The starting design is a 74-residue minibinder that lays its second and fourth helices against a mostly helical surface of an HK97 gp10 family phage protein from unclassified Betaproteobacteria. The structures and binding effects described here are all computed predictions, which only experiments could confirm.

Target sequence: MINFEEKRAAAAAHIRRTVDEVLKVAQSARASAMVAGGSKPHVSISKQVSDLNDAYFRAMLSGIEFATRGHFDHGRESYGFTEWILRGRLVDVTVRAKQGDPG

Starting binder: MSLKELLEELAEADPKEAAEIFKRIEEYIKKAGSKEELEEIRRELEEARRENPRIRDFIDILFVNVAVLKKDFD

Computed backbone of the complex, before any changes:
Amino acid sequence: MINFEEKRAAAAAHIRRTVDEVLKVAQSARASAMVAGGSKPHVSISKQVSDLNDAYFRAMLSGIEFATRGHFDHGRESYGFTEWILRGRLVDVTVRAKQGDPG
Amino acid sequence: MSLKELLEELAEADPKEAAEIFKRIEEYIKKAGSKEELEEIRRELEEARRENPRIRDFIDILFVNVAVLKKDFD
Repeated sequence: MINFEEKRAAAAAHIRRTVDEVLKVAQSARASAMVAGGSKPHVSISKQVSDLNDAYFRAMLSGIEFATRGHFDHGRESYGFTEWILRGRLVDVTVRAKQGDPG
Repeated sequence: MSLKELLEELAEADPKEAAEIFKRIEEYIKKAGSKEELEEIRRELEEARRENPRIRDFIDILFVNVAVLKKDFD
């Protein structure tokens, strides 16, 4: 039987690993990322995209679902951006995409 | 369909098709049954990354996917 201290350490390591994997996906997609929160981290990711159907942007969302074993909601439009929220068991993730045409 | 063929389709896809092809590649990777198969997949991704600069960024995300799955076999 795993003692209490080992169980706590394993859970914390799993959370940290999950955060690191999410951050690596965001980095690979060249998105900005910030981590906040205490026992349940929240990763906030932002990226400017010319098209919300951009395959690279969608691959980032899919990769985050893969890393967290979770699913984003449908997306919620606001003025000038769209926001997706994934509420995972270990980690929450919010992705905010600003739709703009820089060129 | 082989991983090589999927990666070639990804390299030639228009932006909308590429998202669907990327998901098919993720499903292919999920079917790996051992660490050894995932390492073969990683080597194929490395080769495709060298040969197809256009899909480098997609492949960098897939490297994370492979690393995630390898933990399942530890």

On helix 2, binder A19 rests on target A55 and binder F22 on target A59, while binder E26 and K30 reach target F66. Helix 4 runs from target Y56, met by binder D57, F58 and I61, to target F66, met by binder N65, V68 and L69. Binder V64 lies against target K24 and V25, and binder D72 forms a salt bridge with target R69.

Each round applies mutations to the best binder so far, called the reference.

## Round 1: positions 60 and 65

The mutations are D60→Y/N65→L. In the starting binder, D60 only grazes target S28, and N65 lies against target F66.

The variant scores below the reference. It has no reliably predicted binding pose, so its contacts cannot be read. Either bulkier side chain might crowd the interface, but their effects cannot be separated.

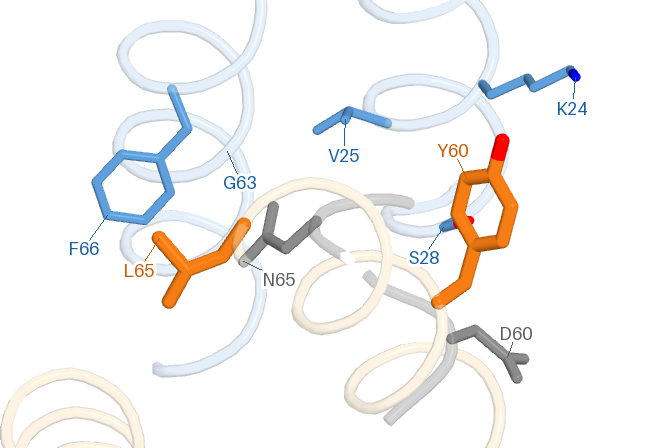
Binder mutations D60→Y/N65→L near target K24, V25, S28, G63 and F66, with old side chains in gray, new ones in orange and target residues in blue. In every panel, a dashed line is a polar contact in that particular model; a bond that most other predictions lack is treated as absent in the text.

## Round 2: positions 30, 65 and 71

This round makes K30→R/N65→A/K71→R. Binder K30 and N65 both touch target F66, and binder K71 sits near the like charge of target R17.

Scoring far above the reference, this design replaces it. Binder R30 and A65 still meet target F66. Binder R71 remains near target R17, but now packs against it and forms a salt bridge with target E21. Arginine's broad charged group may bridge better than lysine's, and alanine suits a helix better than asparagine, though no single mutation can be credited.

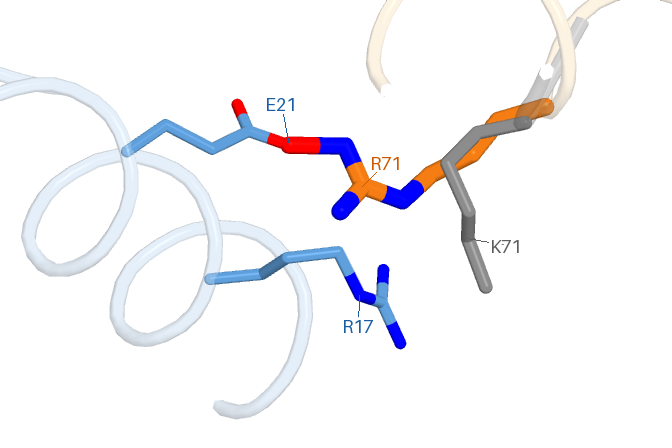
Binder K71→R beside target R17 and E21.

## Round 3: positions 26 and 57

Next comes E26→Q/D57→G. Binder E26 hydrogen-bonds to target S62 and touches target F66. Binder D57 leans on target Y56 and forms a salt bridge with the target's own R30.

The pair scores above the reference and is carried forward. Binder Q26 packs on target S62 and F66 and hydrogen-bonds to the S62 backbone, which its amide, unlike a carboxylate, can do as a donor. Binder G57 merely brushes target S28 and Y56. The salt bridge is gone, as is a backbone hydrogen bond between binder R54 and target Y56, so neither appears essential.

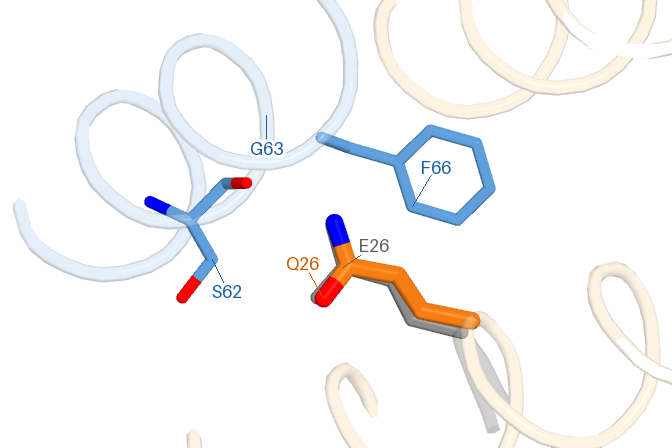
Binder E26→Q beside target S62, G63 and F66.

## Round 4: positions 23 and 69

In K23→E/L69→F, binder K23 starts with only a glancing contact to target S62, while binder L69 rests on target F66.

The result falls below the reference. Binder F69 still meets target F66, binder E23 has no consistent partner, and binder Q26 loses its backbone hydrogen bond to target S62. The added ring finds no new contact, and either it or the charge reversal may disturb the fit.

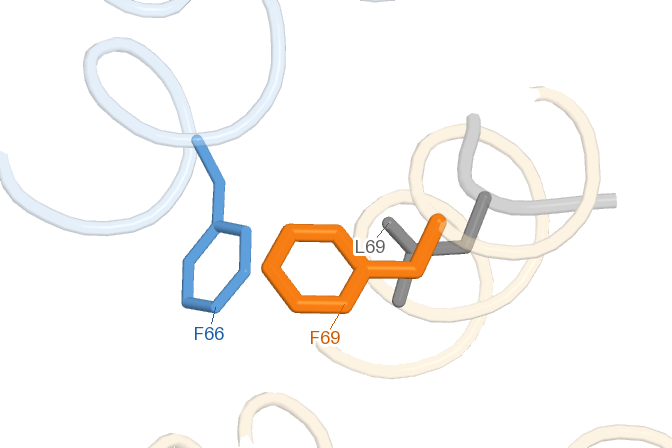
Binder L69→F beside target F66.

## Round 5: positions 15, 22 and 58

The mutations are P15→A/F22→P/F58→M. Binder P15, in a loop, skims target A55. Binder F22 sits on target A59, and binder F58 covers target A55, Y56 and A59.

This variant scores below the reference. Binder A15 skims target N53 and A55, binder P22 keeps target A59, and binder M58 loses it. Binder Q26 gives up its hydrogen bond, although binder R54 and G57 gain backbone bonds to target Y56 and binder I61 reaches target S28. Removing both aromatic rings and putting proline in a helix probably outweighs those gains.

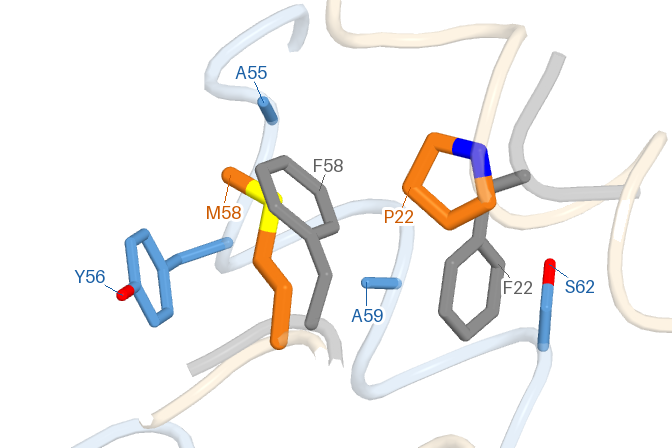
Binder F22→P/F58→M near target A55, Y56, A59 and S62.

## Round 6: positions 61, 64 and 68

I61→V/V64→W/V68→R alters the contact face of helix 4. Binder I61 touches target V25 and A59; binder V64 touches target E21, K24 and V25; and binder V68 touches target E21, F66 and A67.

The design lands far below the reference, and its placement on the target is uncertain. Tryptophan and arginine may be too large for spaces that valine fills, while shortening binder I61 could leave a gap.

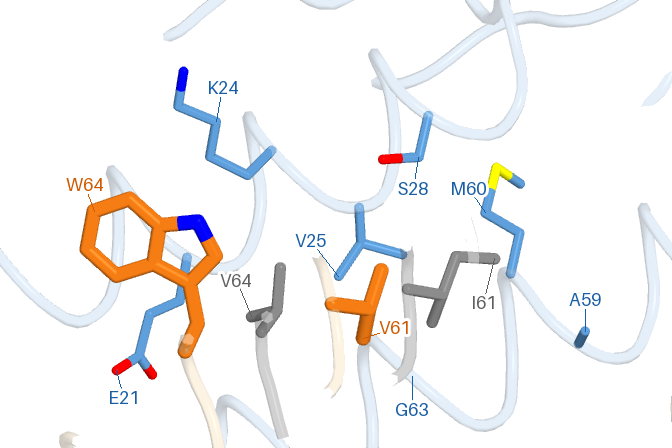
Binder I61→V/V64→W near target E21, K24, V25, S28, A59, M60 and G63.

## Round 7: positions 15 and 65

Here the mutations are P15→W/A65→E. Binder P15 is in slight contact with target A55, and binder A65 sits against target F66.

The score is far below that of the reference. Binder W15 reaches target D51 and binder E65 still touches target F66, but binder Q26 loses both its packing on F66 and its bond to the target S62 backbone. A longer, charged side chain beside that ring may displace the glutamine, though the loop mutation could also contribute.

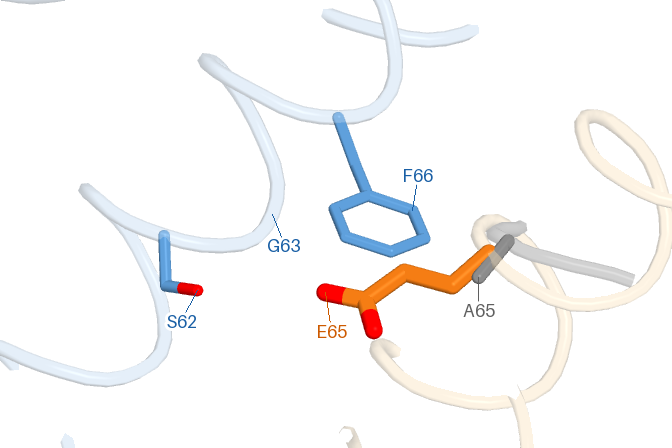
Binder A65→E near target S62, G63 and F66.

## Round 8: positions 68 and 72

This round tries V68→Y/D72→E. Binder V68 nestles among target E21, F66 and A67, and binder D72 pairs with target R69.

Together they score far below the reference. Binder Y68 retains only target E21, and binder E72 has no stable contact. Binder A19, I61 and V64 lose target A55, V25 and E21, respectively. Binder R30 gains a hydrogen bond to the target F66 backbone but approaches the like charge of target R69. Such widespread changes suggest that the binder shifts, perhaps to accommodate the tyrosine.

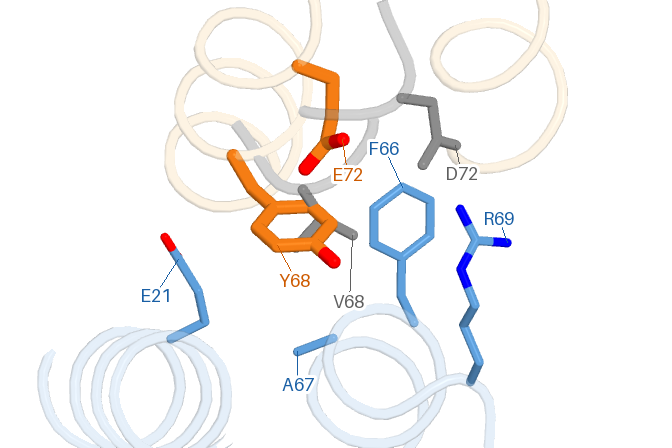
Binder V68→Y/D72→E near target E21, F66, A67 and R69.

## Round 9: position 60

D60→H changes a single binder residue, one that just grazes target S28.

It scores about level with the reference, which stays. Binder H60 makes the same faint contact, suggesting a peripheral position. This tolerance hints that N65→L was the problem in round 1, although histidine does not establish how tyrosine would behave.

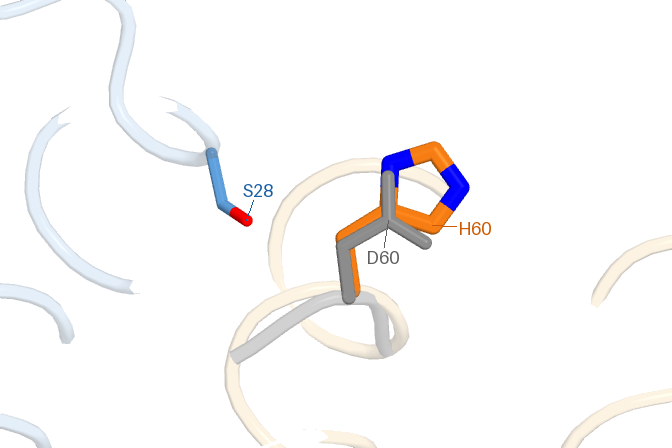
Binder D60→H beside target S28.

## Round 10: positions 18 and 30

The mutations are A18→V/R30→K. Binder A18 lightly touches target A55, and binder R30 lies on target F66.

The score is essentially unchanged, and the reference is retained. Binder V18 packs more fully on target A55, and binder K30 keeps target F66. Either long, basic side chain seems able to lie along that ring. Binder Q26 loses its backbone hydrogen bond here too, so that loss alone need not lower the score.

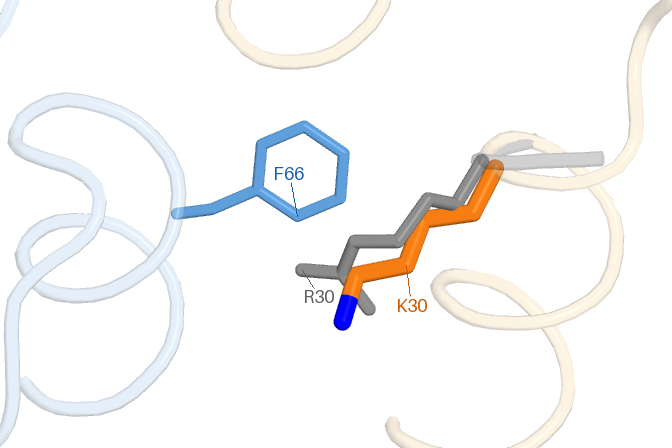
Binder R30→K beside target F66.

## Round 11: positions 30 and 57

R30→V/G57→I replaces binder R30, which rests on target F66, and binder G57, which brushes target S28 and Y56.

This pair comes in below the reference. Binder V30 keeps target F66, binder I57 packs on target Y56, and binder R54 regains its backbone bond to Y56. However, binder A19 leaves target A55 and binder Q26 loses its hydrogen bond. Added bulk at 57 may nudge the binder away, or valine at 30 may cover the ring less well.

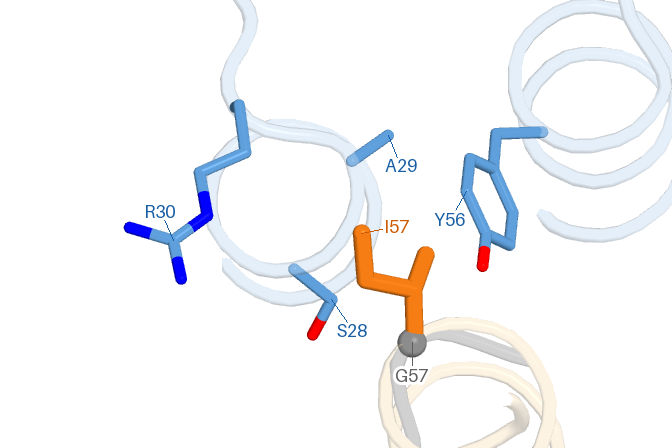
Binder G57→I near target S28, A29, R30 and Y56.

## Round 12: position 18

A18→G removes the methyl group from a binder residue in slight contact with target A55.

The variant scores above the reference and takes its place. Binder G18 still only skims target A55, but neighboring binder A19 now also packs on target R58. Helix 2 may settle a little differently. Since the round containing valine at 18 scored level, the gain may be specific to glycine and not a general size trend.

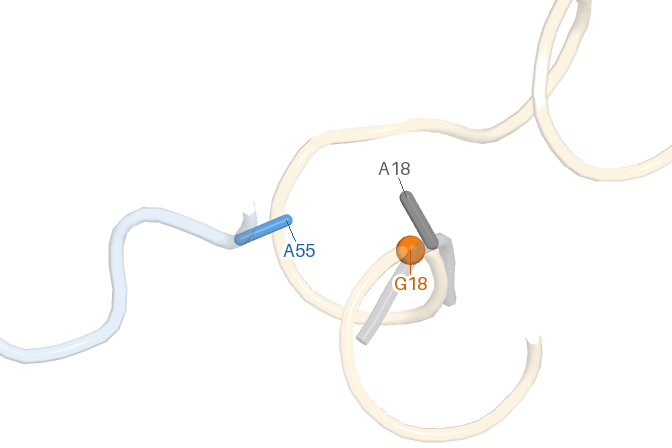
Binder A18→G beside target A55.

## Round 13: position 19

A19→F puts a ring where binder A19 meets target A55 and R58.

It scores on a par with the reference and is not adopted. Binder F19 extends to target A59 and S62, and binder Q26 gains a hydrogen bond to S62, but binder F22 and Q26 both stop packing on that serine. The ring appears to trade contacts with its neighbors for no net benefit.

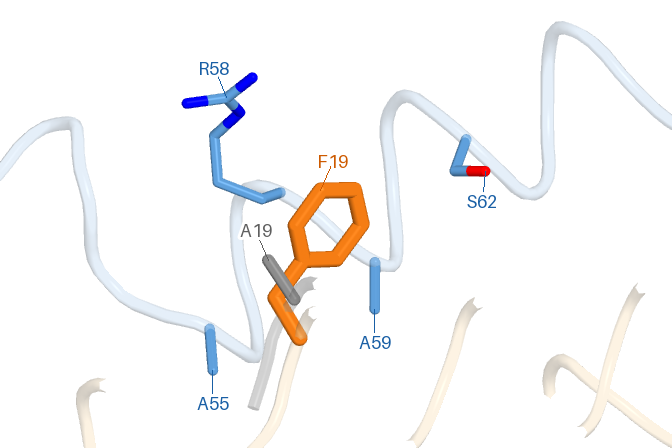
Binder A19→F near target A55, R58, A59 and S62.

## Round 14: position 22

The mutation is F22→I, where the binder's ring spans target A59 and S62.

On its own, it scores far below the reference. Binder I22 keeps only target A59, binder K23 moves onto target S62, and binder Q26 loses its backbone hydrogen bond. Hydrophobicity alone seems insufficient: like proline in round 5, isoleucine lacks the reach and flat face of phenylalanine.

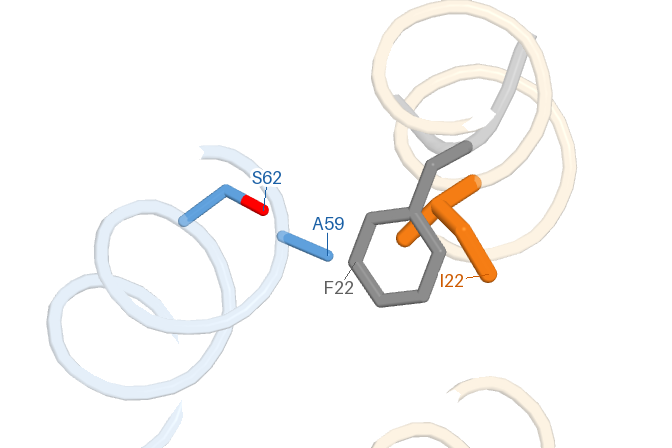
Binder F22→I beside target A59 and S62.

## Round 15: positions 61 and 71

In I61→P/R71→M, binder I61 starts against target V25 and A59, while binder R71 packs on target R17 and pairs with target E21.

The design ranks far below the reference and yields no dependable pose. Proline probably distorts helix 4, and methionine cannot form the salt bridge. Either could be responsible.

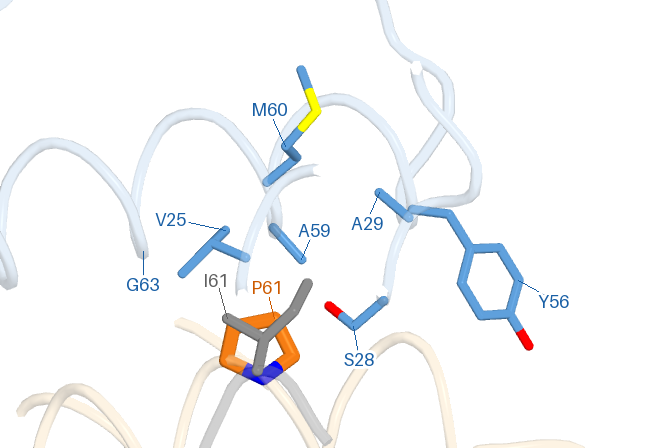
Binder I61→P near target V25, S28, A29, Y56, A59, M60 and G63.

## Round 16: positions 15, 58 and 61

The mutations are P15→I/F58→V/I61→V. Binder P15 skims target N53 and A55, binder F58 covers target A55, Y56 and A59, and binder I61 touches target V25 and A59.

This variant scores far below the reference, with no convincing predicted complex. Shrinking both residues over target A59 plausibly hollows out the interface. Every replacement of binder I61 accompanies an uncertain pose, though none is tested alone.

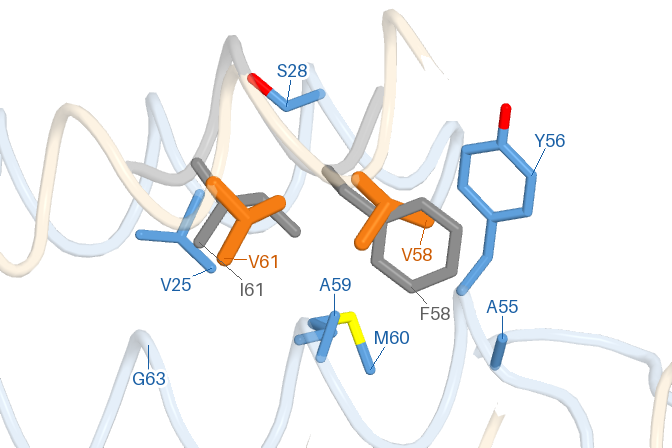
Binder F58→V/I61→V near target V25, S28, A55, Y56, A59, M60 and G63.

## What this target favors

The best design comes from round 12 and carries A18→G/E26→Q/K30→R/D57→G/N65→A/K71→R. It scores far above the start, with a confidently predicted interface.

Final binder: MSLKELLEELAEADPKEGAEIFKRIQEYIRKAGSKEELEEIRRELEEARRENPRIRGFIDILFVAVAVLKRDFD

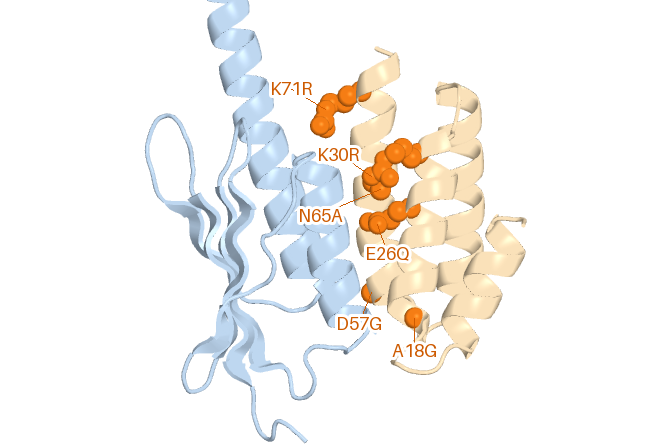
The final complex, with the target in pale blue, the binder in pale orange and side chains that differ from the start as orange spheres.

The predictions favor substantial hydrophobic side chains over the small residues around target A59: phenylalanine at binder 22, the best-supported choice, along with phenylalanine at 58 and isoleucine at 61. Farther along helix 4 they favor compact ones, with valine at binder 64 and 68 and alanine at 65, and with binder Q26, L69 and arginine or lysine at 30 also surrounding target F66.

At the edges, the favored design pairs binder R71 with target E21 and binder D72 with target R69, and has glycine at binder 18 and 57. Binder 19 and 60 tolerate the larger residues tested singly, without gain.

The predictions argue against shrinking the side chains over target A59, adding bulk or charge at binder 64, 65 and 68, and placing proline in either contact helix. Most of that evidence comes from combined mutations, so it speaks more firmly about regions than about individual residues.